Design review of a nanobody against Csm2

The surface this nanobody covers is a loop and a neighbouring patch of helices on the CRISPR system Cms protein Csm2 from Saprospirales. All structures and binding outcomes here are computed predictions, not measurements.

Target sequence: MPYPQDRFKPAMIQHENGLEKTTIEWASEVGKFLAQYDKKDRVKELSTSQLRRFFGQIKRLQAQGYKPEQRSELLMLGPQLAYAVGRDRKKTREGLKDGSKINYFYEEVNAAIKAVADGDPDKEKARFQNFVNLVEAIVAYHKYHGGE

Starting nanobody: QVQLVESGGGSVQAGGSLRLSCAASGSTSSITMMGWFRQAPGKEREGVAALYTVPGPPYYADSVKGRFTVSLDNAKNTVYLQMNSLKPEDTALYYCAARVYGSFGSLKASEYDYWGQGTQVTVSA

The two are predicted to dock like this:
Amino acid sequence: MPYPQDRFKPAMIQHENGLEKTTIEWASEVGKFLAQYDKKDRVKELSTSQLRRFFGQIKRLQAQGYKPEQRSELLMLGPQLAYAVGRDRKKTREGLKDGSKINYFYEEVNAAIKAVADGDPDKEKARFQNFVNLVEAIVAYHKYHGGE
Amino acid sequence: QVQLVESGGGSVQAGGSLRLSCAASGSTSSITMMGWFRQAPGKEREGVAALYTVPGPPYYADSVKGRFTVSLDNAKNTVYLQMNSLKPEDTALYYCAARVYGSFGSLKASEYDYWGQGTQVTVSA
Repeated sequence: MPYPQDRFKPAMIQHENGLEKTTIEWASEVGKFLAQYDKKDRVKELSTSQLRRFFGQIKRLQAQGYKPEQRSELLMLGPQLAYAVGRDRKKTREGLKDGSKINYFYEEVNAAIKAVADGDPDKEKARFQNFVNLVEAIVAYHKYHGGE
Repeated sequence: QVQLVESGGGSVQAGGSLRLSCAASGSTSSITMMGWFRQAPGKEREGVAALYTVPGPPYYADSVKGRFTVSLDNAKNTVYLQMNSLKPEDTALYYCAARVYGSFGSLKASEYDYWGQGTQVTVSA
């Protein structure tokens, strides 16, 4: 299955009242893609445990009552996930090879993290809440589309 | 604006079945979730079952899991609640609700924007 053509856009997390239907449609397509083995390139689906680990980190920030003072902690989730991308790669005789679709997830999530931090500070907490909901939707649709 | 019209309520003996329907009309293209809530006399309104208009996982209150099934016909903007193995405790006024925005995966009444007038379900011992 090809990667969804539309990428994360900051507008997906900017509506104060929550996620719009089009954003939920996008999350469903991303979750579906992440749940499927890429037979052509021999890239495994993103596992439920990898998703739950990352989701647990953002839930921890949410439980602390997200404030702009915590922006540095939020931004550090990007490099931490990049580290997980590196650990997922396997050494072969031909070089490093991606083991799973975690890099696709990292690229979307890293863009979303930056979009939470960028913009009107008075709306940052709302953008963070929308980001949490977006990741939760991806996790739910990943499972819905057969993710393990 | 969205309007919701419930139907299918009635009286049934314990162990019986009922099927509720709720048709949505008006500005329905932005609805992200539809669901069912109920309120028994002297109790707070509680979420029963809901699902997204983008096909996805259904949500159920623990008290109805395995007995009730929520489904949605997007072409008709109609949500259904199949209620099997009914108990006297299921007696309540059942409301259809719809939401345009909100938290993902919620059965909280405060997150729903539009409400029907309710349909009575009565389960006799």

Numbering is sequential along each chain, with no antibody scheme. The target loop spans H15 to E20, followed by a helix carrying K21, I24 and E25. Another helical stretch presents target N133, E136, A137, A140, Y141 and Y144. All mutations are in the binder, and the starting design is the first lead.

Round 1 tries S29L+I31V+Y101F+S103W. In CDR1, S29 and I31 graze target K21. In CDR3, S103 grazes target N133, while Y101 hydrogen bonds to target H15 and lies against H15, N17, G18 and E20. The predicted consequence is greatly weakened binding. The variant has no reliable placement on the target, so no single mutation can be blamed.

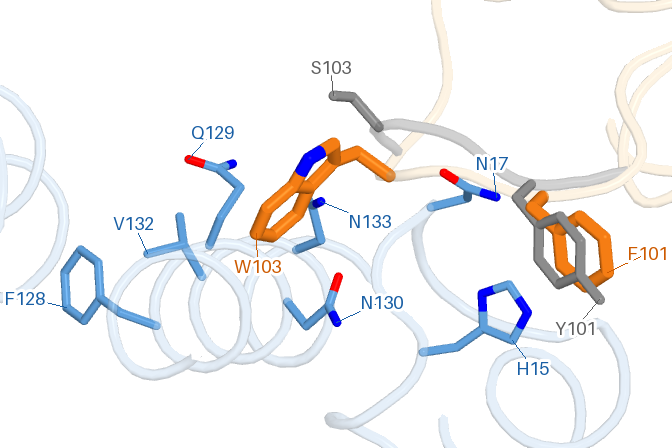
Y101F+S103W is overlaid on the starting pose near target H15, N17 and N133, with old side chains gray, new ones orange and target residues blue. Dashes in these pictures mark polar contacts in a single prediction; the discussion ignores those that don't recur across predictions.

Round 2 tries T32S, at a CDR1 residue resting against target K21 and I24. When it is modeled, the complex is greatly stabilized, and this becomes the current lead. S32 touches only target K21, and binder T53 loses its hydrogen bond to that lysine. In exchange, the S29 backbone bonds to target K21, G102 gains a backbone-to-backbone hydrogen bond with target L19, and F104 reaches target I24. Removing a methyl group probably lets the binder's loops settle into a better fit.

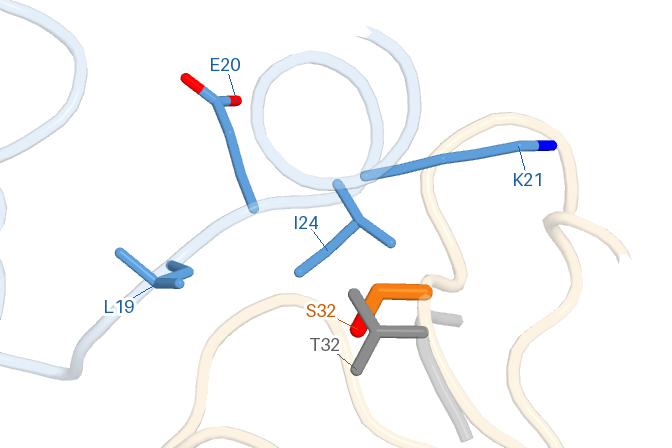
T32S is shown with target L19, E20, K21 and I24.

Round 3 tries S29D+F104A+S106G+D113S. S29 bonds to target K21 through its backbone, and F104 in CDR3 covers target I24, N133, E136, A137, A140 and Y141. S106 and D113, also in CDR3, make no lasting contact. Predicted binding goes up, and all four mutations join the current lead. D29 keeps the backbone bond, A104 touches only target N133 and E136, and positions 106 and 113 stay off the interface. Binder Y52 gains contact with target Y141, perhaps using room the phenylalanine leaves. The aspartate may also suit the nearby lysine's charge, but neither effect is isolated.

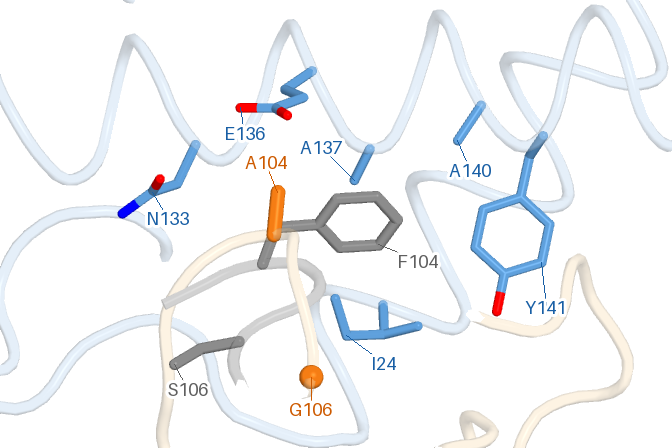
F104A+S106G is shown with target I24, N133, E136, A140 and Y141.

Round 4 tries S30Y+V54A+Y101V+A104T. S30 in CDR1 brushes target K21. V54 in CDR2 sits among target K21, I24, E25 and Y141, with a backbone hydrogen bond to Y141. Y101 covers the target loop, and A104 meets target N133 and E136. The result is much weaker predicted binding, with no dependable pose. Shortening the well-surrounded V54 is a plausible cost, though the other changes confound it.

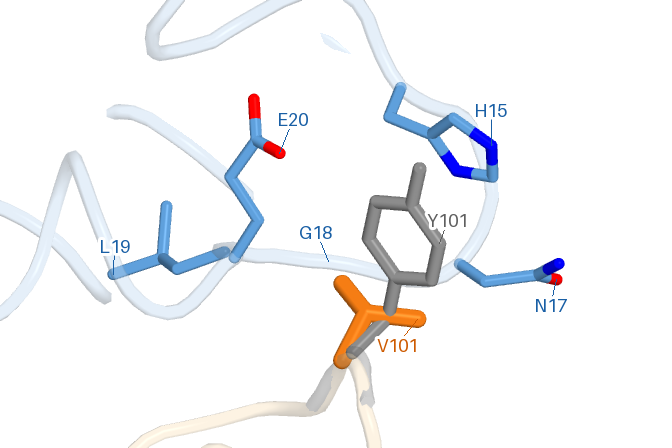
Y101V is overlaid on the lead's pose beside target H15 and N17 to E20.

Round 5 tries G56D+V100E+Y101D+S103R. Y101 bonds to target H15, and the rest make glancing contacts: G56 in CDR2 with target Y141 and Y144, V100 in CDR3 with target L19 to K21, and S103 with target N133. In the model, the complex is strongly destabilized, and no clear pose emerges. New acidic groups near target E20 could be repelled, but that is only one candidate cause.

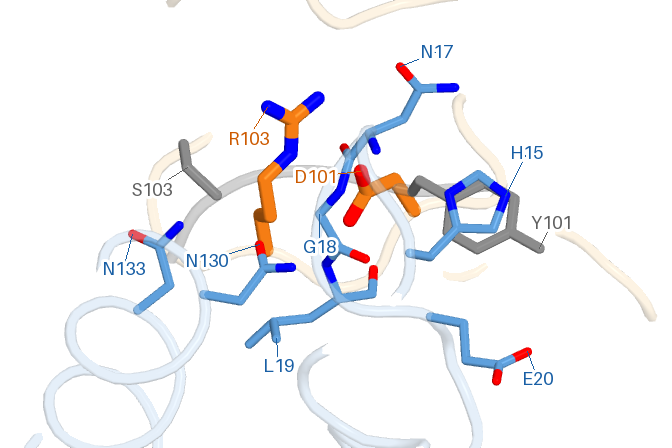
Y101D+S103R is overlaid on the lead's pose near target H15, E20 and N133.

Round 6 tries D29F+S32T+Y101I. The D29 backbone and S32 both engage target K21, and Y101 lies along the target loop. Predicted binding goes down, so the current lead stays. F29 keeps the backbone bond, T32 regains target I24, and I101 touches target H15 and N17 to L19 without bonding to H15. Elsewhere, the I31 backbone bonds to target K21 and P55 meets target Y144, while G102 loses its bond to target N17. New contacts evidently do not guarantee improvement. Given round 2, the restored threonine is a reasonable suspect.

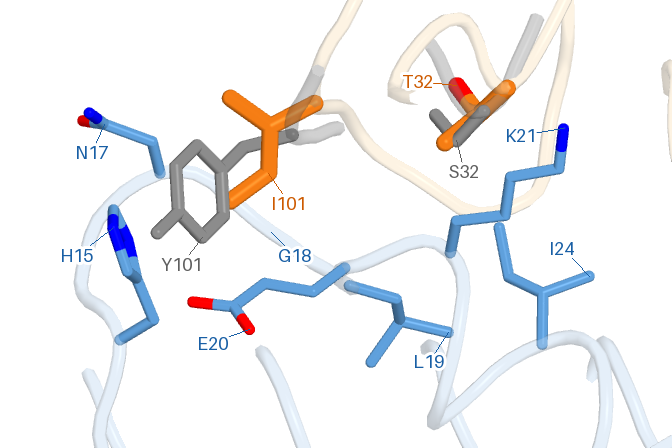
S32T+Y101I is shown with target H15, N17 to K21, and I24.

Round 7 tries S32N+Y101D+G102W. S32 touches target K21, Y101 bonds to target H15, and G102 pairs its backbone with those of target N17 and L19. The computed consequence is sharply weakened binding, without a trustworthy pose. Tryptophan may obstruct the close approach that backbone pairing needs, although it is not tested alone.

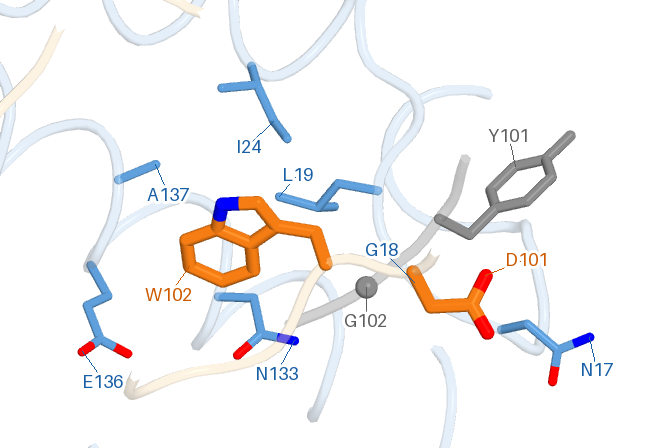
Y101D+G102W is shown with target N17 to L19, I24, N133 and E136.

Round 8 tries G56L, where the glycine only skims target Y141 and Y144. When the leucine is modeled, the complex is greatly destabilized and its arrangement is uncertain. Such light contacts do not explain the loss. CDR2 may lack room for a side chain here, or may depend on glycine for its shape.

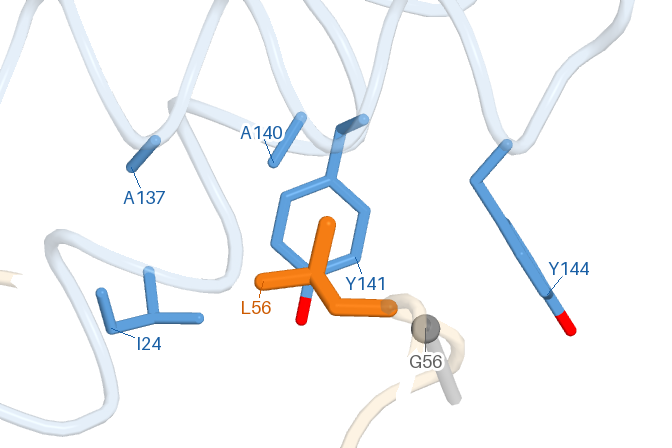
G56L is overlaid on the lead's pose near target A140, Y141 and Y144.

Round 9 tries G56S, placing a small polar residue beside the same target tyrosines. Predicted binding falls steeply, again without a reliable pose. Since serine fares like leucine, large size alone is an unlikely cause. G56 lies between binder P55 and P57, and this turn probably needs backbone angles that glycine adopts most easily.

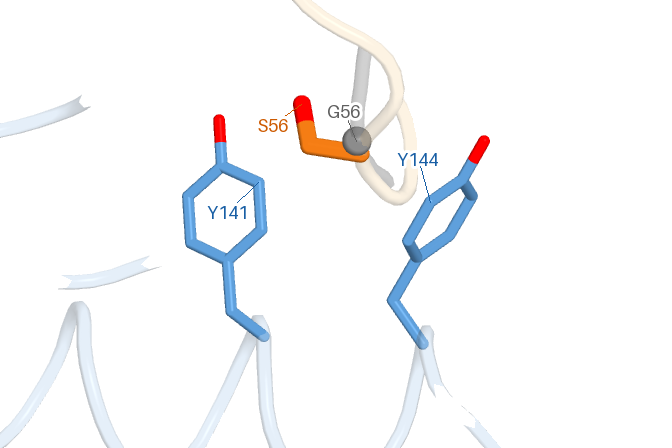
G56S is overlaid on the lead's pose beside target Y141 and Y144.

Round 10 tries I31G+S32D+Y101S+G102A. I31 grazes target K21, S32 rests against it, and Y101 and G102 hold the target loop. The predicted effect is much weaker binding, with no settled placement. Glycine might loosen CDR1, and even alanine at 102 might disturb the backbone pairing, but the causes cannot be separated.

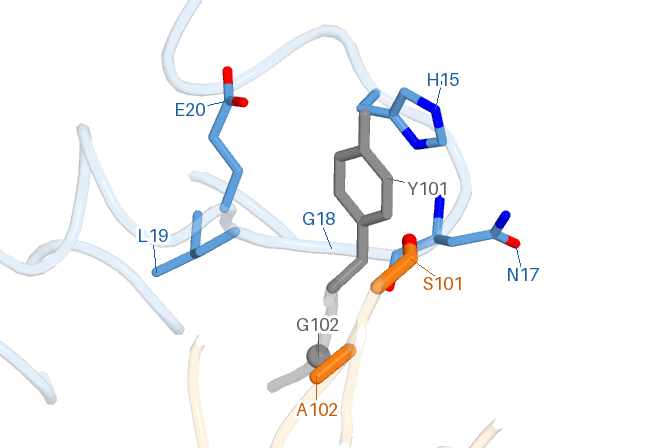
Y101S+G102A is overlaid on the lead's pose beside target H15 and N17 to E20.

Round 11 tries S30N+Y101F+A104G. S30 lightly touches target K21, Y101 bonds to target H15, and A104 contacts target N133 and E136. Once modeled, the complex is far less stable, and its contacts cannot be trusted. The changes remove a hydroxyl at 101 and the remaining side chain at 104. A more flexible CDR3 is one possible explanation.

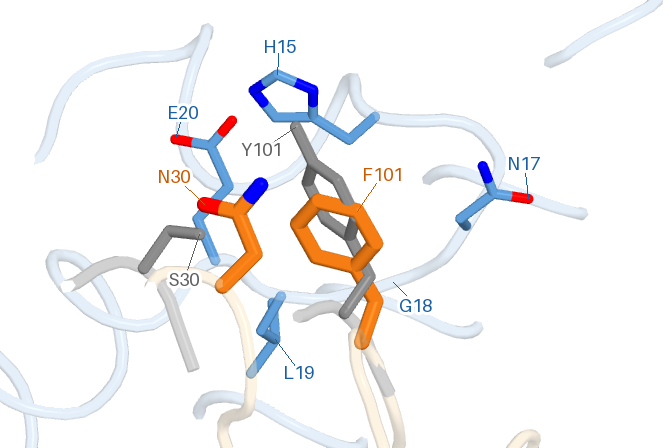
S30N+Y101F is shown with target H15 and N17 to E20.

Round 12 tries S30Q+S32M+G56N. S30 brushes target K21, S32 leans on it, and G56 skims target Y141 and Y144. Expected binding drops sharply, leaving no credible pose. Judging by the single substitutions, losing G56 could be enough, so little is learned about the CDR1 changes.

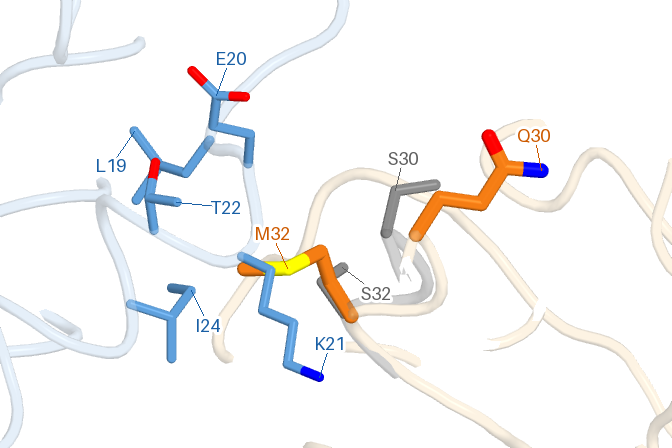
S30Q+S32M is overlaid on the lead's pose near target E20, K21 and I24.

Round 13 tries V54T+Y59R+Y101F. V54 nestles among target K21, I24, E25 and Y141, Y59 in CDR2 just reaches target A140, and Y101 covers the target loop. The modeled consequence is severely weakened binding, with no well-defined pose. Threonine resembles valine in shape but puts a hydroxyl into a partly nonpolar site, which may contribute.

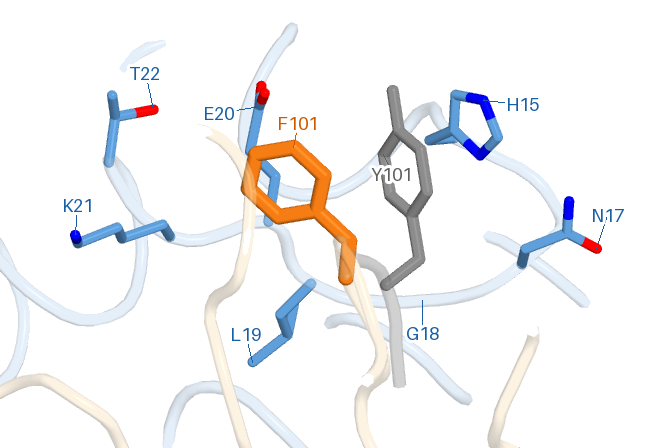
Y101F is overlaid on the lead's pose beside target H15 and N17 to T22.

Round 14 tries Y59L alone, changing a residue in marginal contact with target A140. When this is modeled, the complex is strongly destabilized and has no reliable geometry. The direct contact does not account for that. The tyrosine may support the binder's own loop structure, which would also make Y59R a suspect in round 13.

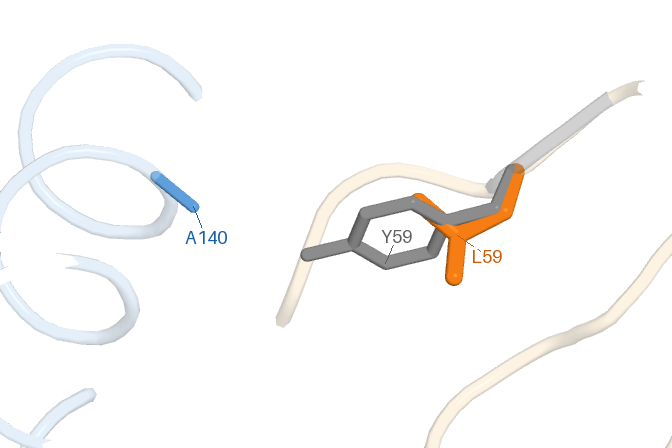
Y59L is overlaid on the lead's pose beside target A140.

Round 15 tries Y52F+V100R+Y101V. Y52 in CDR2 lies against target I24 and Y141, V100 grazes target L19 to K21, and Y101 covers the target loop and bonds to its H15. Predicted binding goes up, and this becomes the current lead. F52 keeps the same partners, R100 remains in light contact, and V101 rests on target G18, L19 and E20. Binder R99 gains a hydrogen bond to the backbone of target N17. Meanwhile, G102 loses its bond to target N17, D29 its bond to target K21, and A104 its contact with target N133. Arginine may complement acidic target E20, and phenylalanine may suit the nonpolar patch, but neither is isolated. Y101V also appears in round 4, so its company seems to matter.

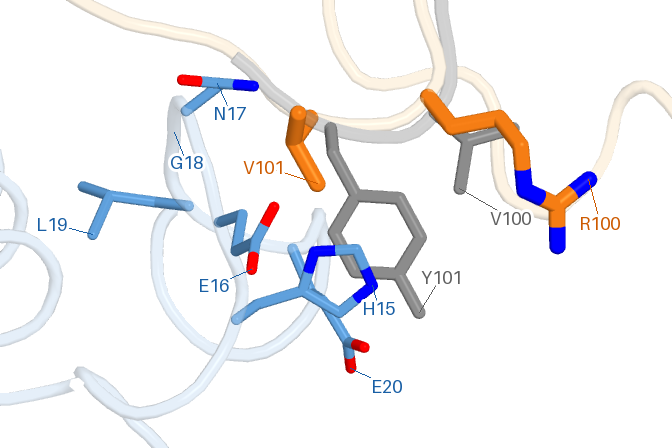
V100R+Y101V is shown with target H15 to E20.

The round 15 design is the best overall, with a confidently modeled interface and far better predicted binding than the start. It carries S29D+T32S+Y52F+V100R+Y101V+F104A+S106G+D113S.

Final nanobody: QVQLVESGGGSVQAGGSLRLSCAASGSTDSISMMGWFRQAPGKEREGVAALFTVPGPPYYADSVKGRFTVSLDNAKNTVYLQMNSLKPEDTALYYCAARRVGSAGGLKASEYSYWGQGTQVTVSA

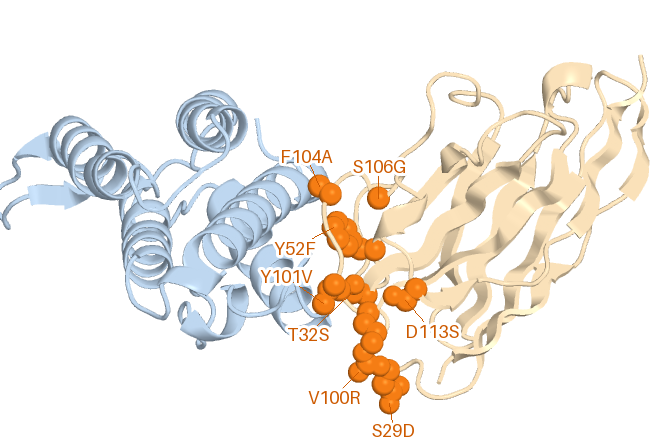
The final complex shows the target in pale blue, the binder in pale orange, and side chains that differ from the start as orange spheres.

The predictions favor a binder that covers target I24 and Y141 with nonpolar CDR2 side chains: an aromatic ring at 52 and valine at 54, whose backbone also bonds to Y141. Binder P57 extends that patch to target A140 and Y144. Beside target K21, position 32 does better as serine than as threonine, and alanine at 104 is enough against target E136. The target loop is held through its backbone, by binder R99 at N17 and G102 at L19. Position 101 can be tyrosine or, alongside F52 and R100, valine, so the bond to target H15 is dispensable.

The predictions argue most clearly against replacing binder G56 or Y59, despite their slight contact with the target. They also disfavor changing V54 or G102, enlarging position 32 beyond threonine, or placing acidic residues at 100 and 101, though that evidence comes only from combined mutations.